An exposed valine sits on a strand of the target, a DUF3168 domain-containing protein, and hydrophobic side chains from an 84-residue minibinder gather around it. Nothing here has been measured: every structure and every effect on binding is a computational prediction.

The target sequence is: MAGIKYDTGGSAVMTKAIDELINRFPGWTEEEEVVFSFISDDSGVAWYPVSGAVIEREKKTIVGEVRQTCQYPFYVLYRTASTSEHLRINVKEKLDKLGEWLERQEITVSRQNYKLDRYPEIGGRKINSIRRTTPSYNANNYDDGICDWVVYITVQYENNYFE

The starting binder sequence is: GSGDAVEGLSDEELERLQDEASEIMVDLYFYSNFILQVPAYQSRENVEAQIQALEEFIRDYIPVSPEYEEDARELIAALRALLQ

Computed backbone of the complex, before any changes:
Amino acid sequence: MAGIKYDTGGSAVMTKAIDELINRFPGWTEEEEVVFSFISDDSGVAWYPVSGAVIEREKKTIVGEVRQTCQYPFYVLYRTASTSEHLRINVKEKLDKLGEWLERQEITVSRQNYKLDRYPEIGGRKINSIRRTTPSYNANNYDDGICDWVVYITVQYENNYFE
Amino acid sequence: GSGDAVEGLSDEELERLQDEASEIMVDLYFYSNFILQVPAYQSRENVEAQIQALEEFIRDYIPVSPEYEEDARELIAALRALLQ
């Protein structure tokens, strides 16, 4: 009945791979460790998977290979207790640079250029692309001056195997 | 006929539309679930825009990819529940 189908094995391996990849972003300071699925009340950087790894397309070859194109959405949340316009702009710029870097664009951090050379190999799955669904975005402002900034990112990958 | 969503399509045209429908539905599915999980994205404007996008998908693509209708309507119902 439902048309949406999942690569359930892909969801497990993607969590570890994404956690490692995101934390390699050269734009993080020493205080900015991205934590999986947890953020404190007033500050931090976290990432969250959205709905697991979904099979976008599946075809079978003549020789019995199953070829799947899958997508894995997640978001990165930057929470800060910031009242200064300058700091908010800096957070937005950092998340935009994270997105650019994940898309394998060249970025500049502290007058040095960086580019993600290749995507990691993930449990028999090959990443085709990582892309932002939206640019970074002020997602929430709380009464005590705390705000959340978010960038929503989708990984597209191939999962090919023989039955 | 060129005005028919399904009748008059070659096998190649139908496959292309079905592939397109799958890509759009996956994007809608992900962003809808993102909205449902993240309260900061649950503004009335954002929720209504997503419902409209799902309704347009149903109108435009369910004729060639009916397997997505239940999923799309379930997402609409969940999103509408946020607006009460």
């Amino acid at each position: 009945m439902a048309g949406i189908k999942y690569d359930t094995g892909g969801s497990a391996v993607m969590t570890k791979a994404i956690d490692e990849l995101i934390n390699r972003f050269p734009g993080w300071t020493e205080e900015e460790e991205v934590v999986f699925s947890f953020i404190s009340d007033d500050s931090g950087v976290a990432w969250y998977p959205v709905s697991g790894a979904v099979i976008e397309r599946e075809k079978k070859t003549i020789v019995g290979e199953v070829r799947q194109t899958c997508q894995y959405p997640f978001y990165v949340l930057y929470r800060t207790a910031s009242t200064s316009e300058h700091l908010r702009i800096n957070v937005k710029e950092k998340l935009d640079k994270l997105g650019e870097w994940l898309e394998r664009q060249e970025i500049t951090v502290s007058r040095q250029n960086y580019k993600l050379d290749r995507y990691p190999e993930i449990g028999g799955r090959k990443i085709n692309s990582i892309r932002r669904t939206t640019p970074s975005y002020n997602a929430n402002n709380y009464d005590d001056g705390i705000c959340d900034w978010v960038v929503y990112i989708t990984v597209q990958y191939e999962n090919n195997y023989f039955e | 006929g060129s005005g028919d969503a399904v009748e008059g399509l070659s096998d190649e045209e139908l496959e292309r539309l079905q592939d397109e429908a799958s890509e759009i539905m996956v994007d809608l599915y992900f962003y809808s679930n993102f909205i449902l999980q993240v309260p900061a994205y649950q503004s009335r404007e954002n929720v209504e825009a997503q419902i409209q996008a799902l309704e347009e998908f149903i109108r435009d693509y369910i004729p060639v990819s009916p397997e997505y209708e239940e999923d799309a309507r379930e997402l609409i119902a969940a999103l509408r529940a946020l607006l009460q």

That valine is the target's V54, covered by V26, Y29 and F30 on the binder's first helix. Earlier turns of this helix face the target's charged E56, R57 and K59, while its far end and the following loop reach the target's Y75, Y137 and Y152. The binder's third helix lies against the target's N-terminal residues. Each trial changes the working design, meaning the best one so far, which at first is the starting sequence.

The first trial is Q37->M, at the end of the binder's first helix, where the glutamine rests against the target's V50 and hydrogen-bonds to its backbone. What Q37->M does in the prediction is reduce binding, so the glutamine stays. The variant cannot be placed on the target with confidence, which leaves its contacts unknown. Methionine has a similar reach but no amide, so the missing hydrogen bond is a plausible cause.

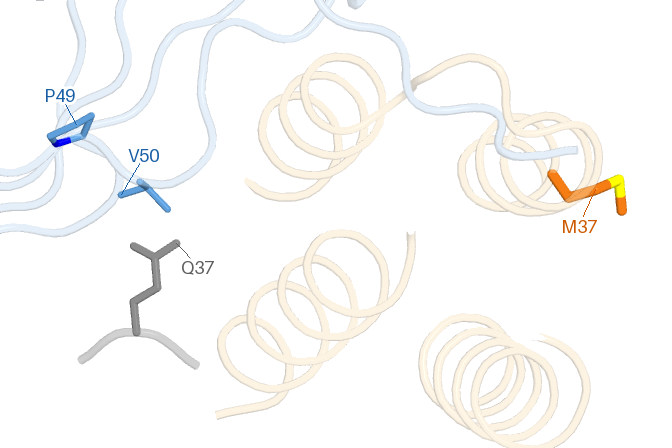
Q37->M laid onto the earlier pose near target P49 and V50, with the old side chain gray, the new one orange and target residues blue. These views use one predicted model apiece and draw its polar contacts as dashes; only those that persist from model to model count as bonds in the text.

Next comes A40->P, in the binder loop after that helix, where the alanine touches the target's A139. For this variant, predicted affinity declines, and it is set aside. No reliable bound arrangement emerges. Proline restricts the backbone and removes its amide hydrogen, which may keep the loop from taking the shape it needs.

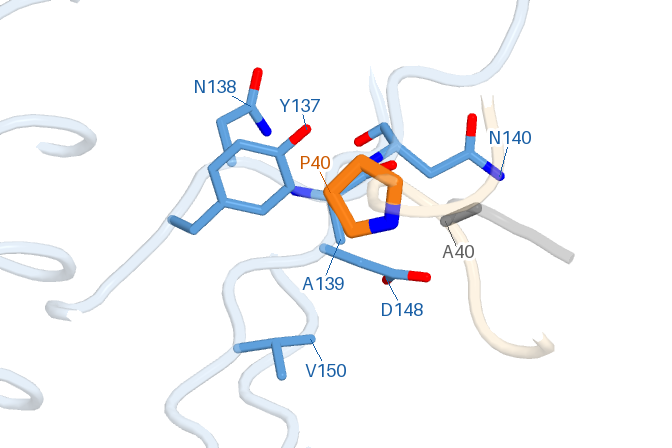
A40->P laid onto the earlier pose, near target Y137, A139 and N140.

On the binder's third helix, E70->T replaces a glutamate that leans on the target's M1. In terms of modelled binding, this is neither a gain nor a loss, and the working design keeps E70. The threonine makes no consistent contact with the target, which suggests that the contact with M1 is worth little.

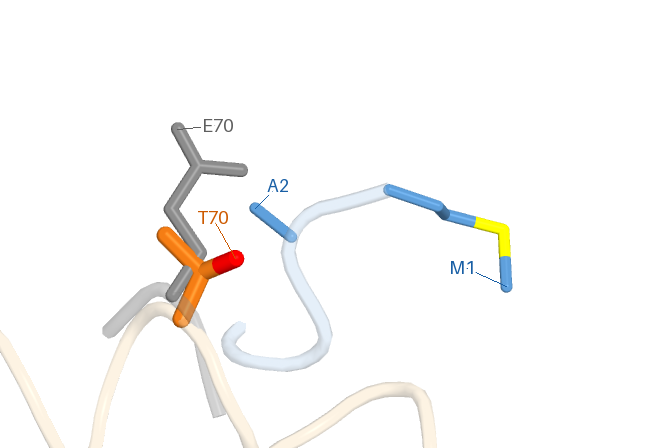
E70->T beside target M1 and A2.

Back in the binder loop, A40->S adds a hydroxyl to the alanine that meets the target's A139. Incorporating it is expected to leave affinity about the same, and it is not carried forward. The serine touches the target's Y137 as well as A139. It seems small enough to fit, though the added contact brings no evident benefit.

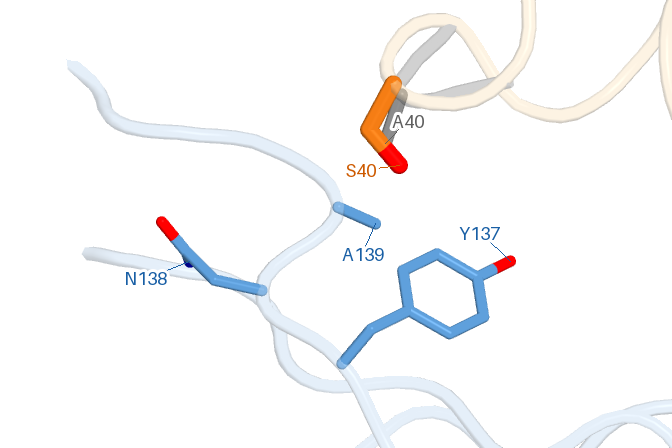
A40->S with the old binder laid onto the new pose, near target Y137, N138 and A139.

A40->K puts a long, positively charged side chain at the same spot opposite the target's A139. This variant is predicted to bind the target worse, so alanine remains. Its position on the target is uncertain. A site that accepts alanine and serine may lack room for lysine, or may leave its charge poorly solvated.

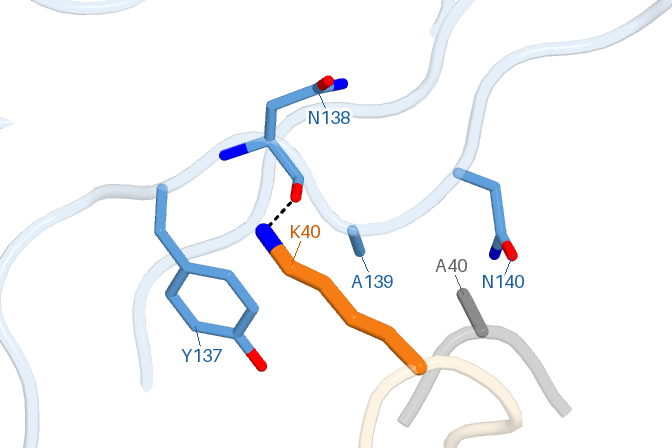
A40->K with target Y137, N138, A139 and N140.

D27->E lengthens an acidic side chain on the binder's first helix, where the aspartate only grazes the target's Q71. Its computed effect is to weaken binding, and D27 is retained. There is no trustworthy model of the new complex, and the faint original contact does not explain why an extra methylene should matter.

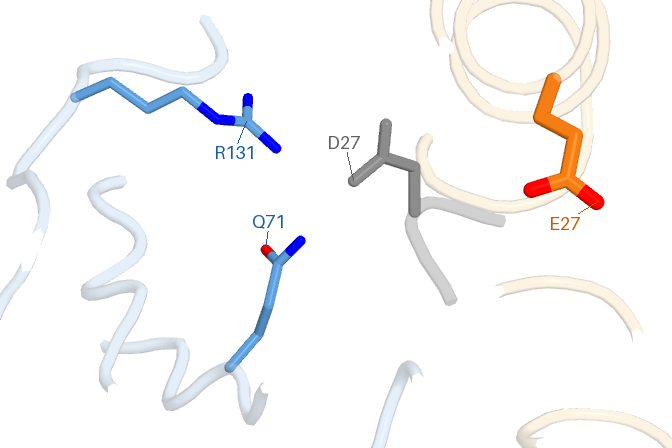
D27->E laid onto the earlier pose, near target Q71 and R131.

E67->G removes a side chain from the binder's third helix. The glutamate lies against the target's G3, and their backbones share a hydrogen bond. For the glycine variant, predicted affinity holds steady, and the working design is unchanged. The glycine only brushes the target's M1, A2 and G3, and the hydrogen bond is no longer seen, so neither that bond nor the side chain appears essential.

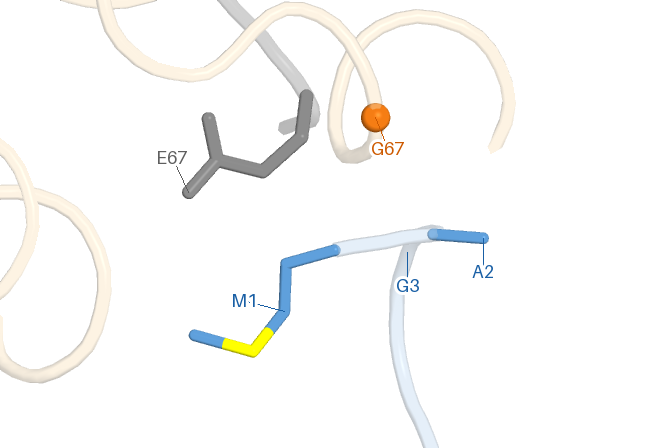
E67->G beside target M1, A2 and G3.

Early in the binder's first helix, E15->L exchanges a glutamate that forms a salt bridge with the target's K59 for a hydrophobic residue. In terms of predicted binding, this is a step backward from the working design, and it is dropped. The variant's contacts cannot be read reliably, but leucine cannot pair with a lysine's charge, so the lost salt bridge is the likely cost.

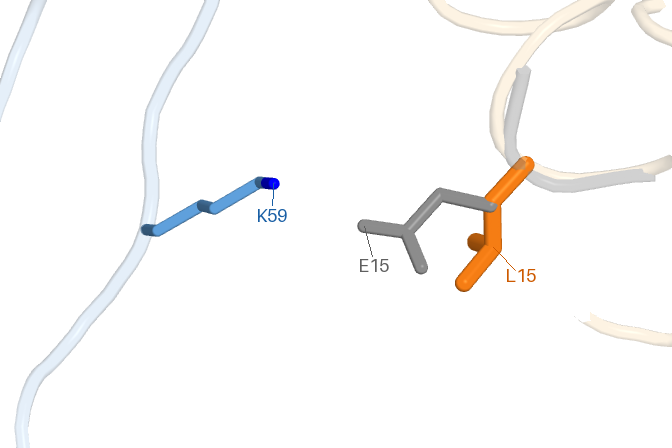
E15->L laid onto the earlier pose, near target K59.

Y29->P changes a tyrosine on the binder's first helix that nestles among the target's I4, S51 and V54 and hydrogen-bonds to its Y6. Incorporating proline is expected to reduce affinity, so the tyrosine stays. No convincing complex results. Proline gives up both the aromatic ring and the hydroxyl, and it also tends to break helices. Any of these could contribute, and this trial cannot separate them.

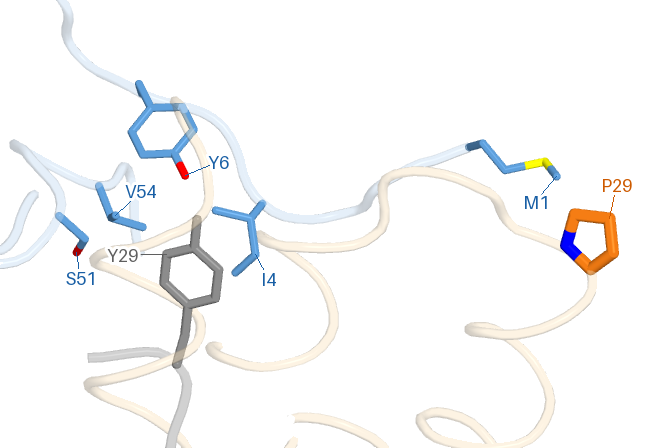
Y29->P laid onto the earlier pose, near target I4, Y6, S51 and V54.

On the binder's third helix, Y68->M replaces a tyrosine that sits against the target's G3. The variant is modelled as binding the target worse and is not kept. Where the methionine would lie is unclear. Glycine leaves the target's backbone exposed, and a flat ring may cover that surface better than a flexible chain does.

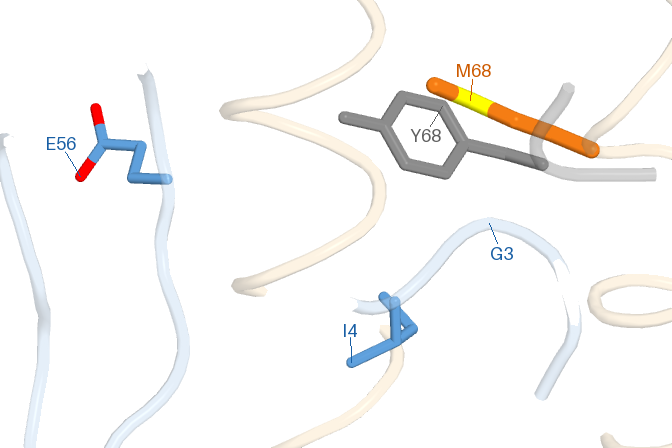
Y68->M with target G3, I4 and E56.

A40->D brings a negative charge to the binder loop, at the alanine that contacts the target's A139. What this does, by the prediction, is lower affinity, and A40 again remains. The variant has no dependable placement. With both lysine and aspartate disfavored and serine tolerated, the position seems to prefer something small and uncharged.

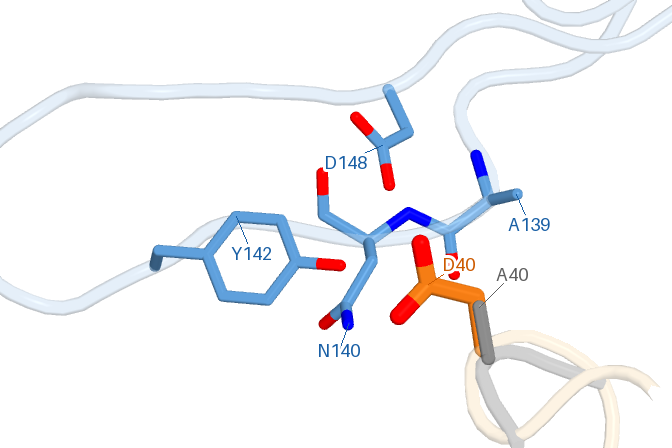
A40->D laid onto the earlier pose, near target A139, N140, Y142 and D148.

E23->I alters a residue with mixed surroundings on the binder's first helix. The glutamate forms a salt bridge with the target's R57, but also presses against the like-charged target residue E56. For the isoleucine variant, computed affinity declines, and it is discarded. Its bound geometry is unresolved. A branched hydrophobic side chain probably makes a poor neighbor for these charged residues, since it complements neither.

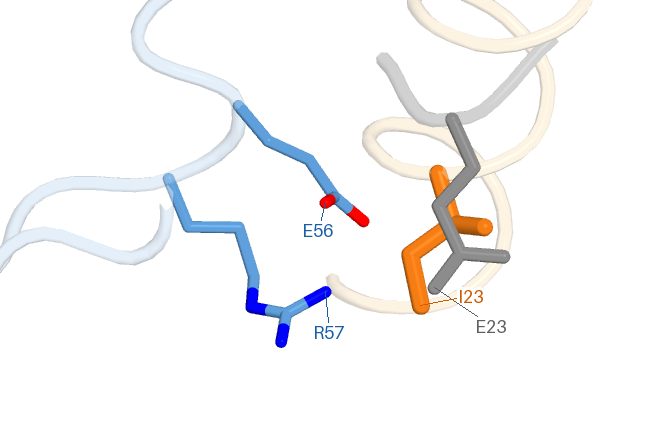
E23->I beside target E56 and R57.

M25->Q puts a polar amide in place of a methionine on the binder's first helix that makes only glancing contact with the target's I4. For predicted binding, this is a step down, so M25 stays. The complex is too uncertain to inspect, and the old contact explains little. The methionine might help the binder's own helices pack together, but that is conjecture.

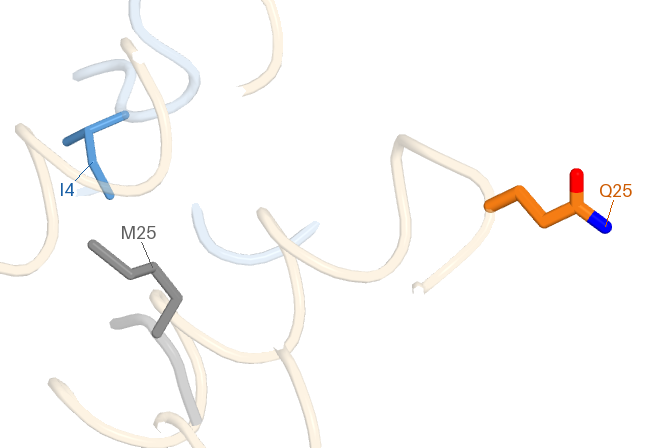
M25->Q laid onto the earlier pose, near target I4.

E23->R reverses the charge of the binder glutamate that pairs with the target's R57 and crowds its E56. Incorporating arginine is predicted to boost affinity, and this variant becomes the working design. The binder's R23 lies against the target's E56, though no salt bridge is seen between them, and the bridge to R57 is gone. Replacing repulsion with a complementary charge probably outweighs that loss. Isoleucine also removes the repulsion yet fares worse, which suggests that arginine's charge or its long, flexible shape matters too.

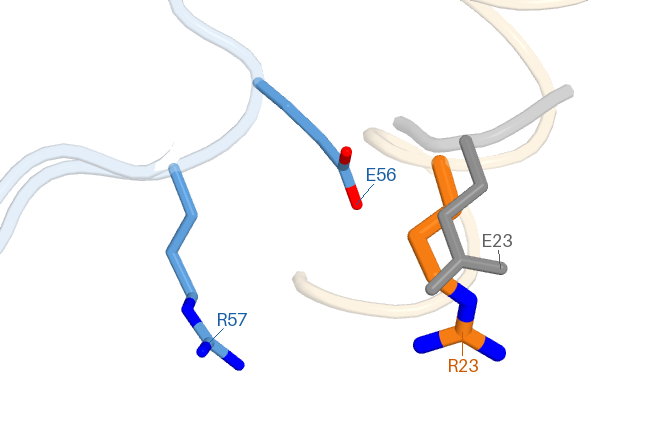
E23->R beside target E56 and R57.

With R23 in place, V26->N changes a valine on the binder's first helix that fits against the target's V54 and E56. The variant is predicted to bind the target far worse, and the valine is kept. No credible bound structure is available. Asparagine would set a polar amide against the hydrophobic V54, likely giving up its water without good compensation, and it is also a weak helix former.

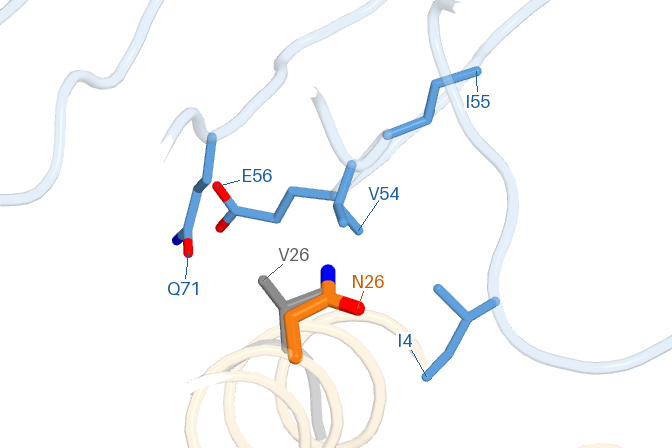
V26->N with target V54, I55, E56 and Q71.

In the binder loop, Y41->M replaces the tyrosine that rests on the target's Y137. What this substitution does in the model is cut binding sharply, so the working design keeps Y41. The new contacts cannot be assigned with confidence. A flexible methionine probably cannot reproduce the broad contact between aromatic rings, which may anchor this end of the interface.

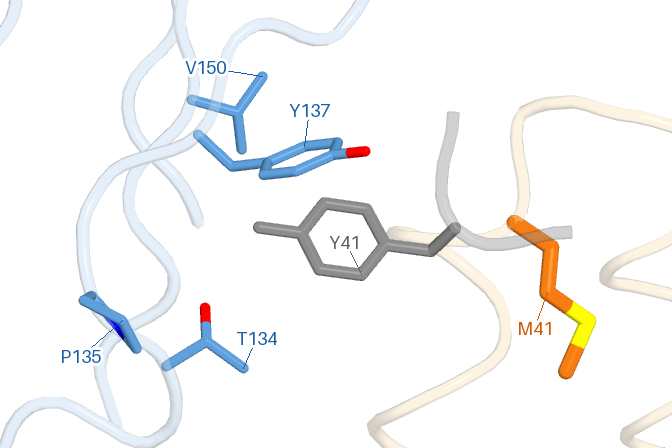
Y41->M laid onto the earlier pose, near target T134, P135, Y137 and V150.

F30->N puts a small amide on the binder's first helix, where the phenylalanine contacts the target's V54, Q71 and P73. For this variant, predicted affinity improves greatly, and it becomes the working design. The asparagine still touches the target's P73 and now hydrogen-bonds to its S51 and Q71.

Contacts change elsewhere too. The binder's D19 gains a salt bridge with target K59, its D27 a hydrogen bond to target Q71, and its N33 a hydrogen bond to target S51. The binder's Q37 loses its bond to the backbone of target V50 and bonds to that of P49. A likely reading is that the bulky ring covers polar groups it cannot satisfy, whereas asparagine pairs with them and lets the helix settle differently. The gain may therefore come from the whole rearrangement as well as from the asparagine's own bonds.

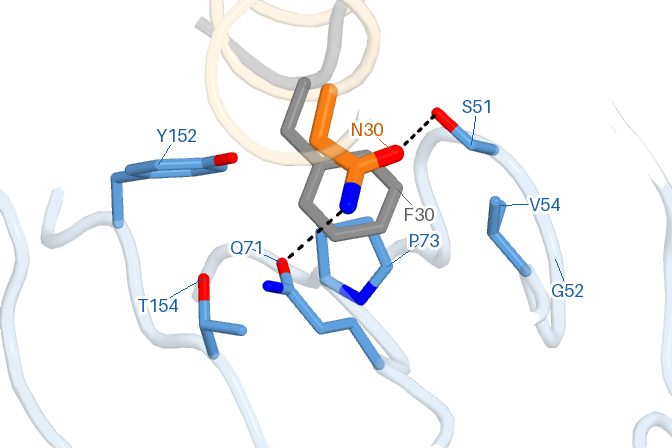
F30->N with target S51, V54, Q71 and P73.

The best design overall carries E23->R and F30->N. It is predicted to bind far better than the starting design, and its interface is modelled with confidence.

Its sequence is: GSGDAVEGLSDEELERLQDEASRIMVDLYNYSNFILQVPAYQSRENVEAQIQALEEFIRDYIPVSPEYEEDARELIAALRALLQ

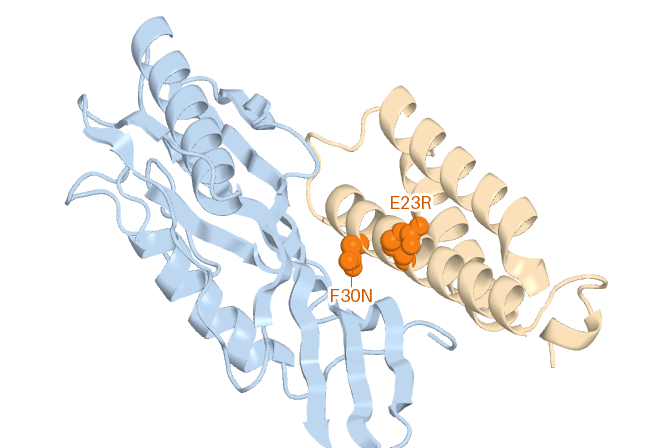
The final complex, with the target pale blue, the binder pale orange and the side chains changed by E23->R and F30->N as orange spheres.

Against this target, the predictions favor a first helix whose chemistry follows the strands beneath it. Binder position 26 suits a hydrophobic valine over the target's V54, while position 30, one turn along, suits a small hydrogen-bonding side chain facing the target's S51 and Q71. Asparagine thus has opposite effects at neighboring sites. Along the charged stretch, the favored binder has arginine at 23 beside the target's E56, and acidic residues at 15 and 19 toward the target's K59, with D19 also reaching R57.

Aromatic side chains appear to carry much of the rest: binder Y29 against target I4, Y6 and V54, binder Y41 against target Y137, and binder Y68 against target G3. The binder's F34 lies among the target's Y75, V150 and Y152, though no trial tests it. The predictions also favor a glutamine at binder position 37 to bond with the target's backbone, and alanine or serine at 40. Binder positions 67 and 70 tolerate the substitutions tried, whereas M25 and D27 are better left alone despite their slight initial contacts.

The predictions disfavor proline at binder positions 29 and 40, either charge at 40, hydrophobic replacements at 15 and 23, a polar amide at 26, and methionine in place of Q37, Y41 or Y68.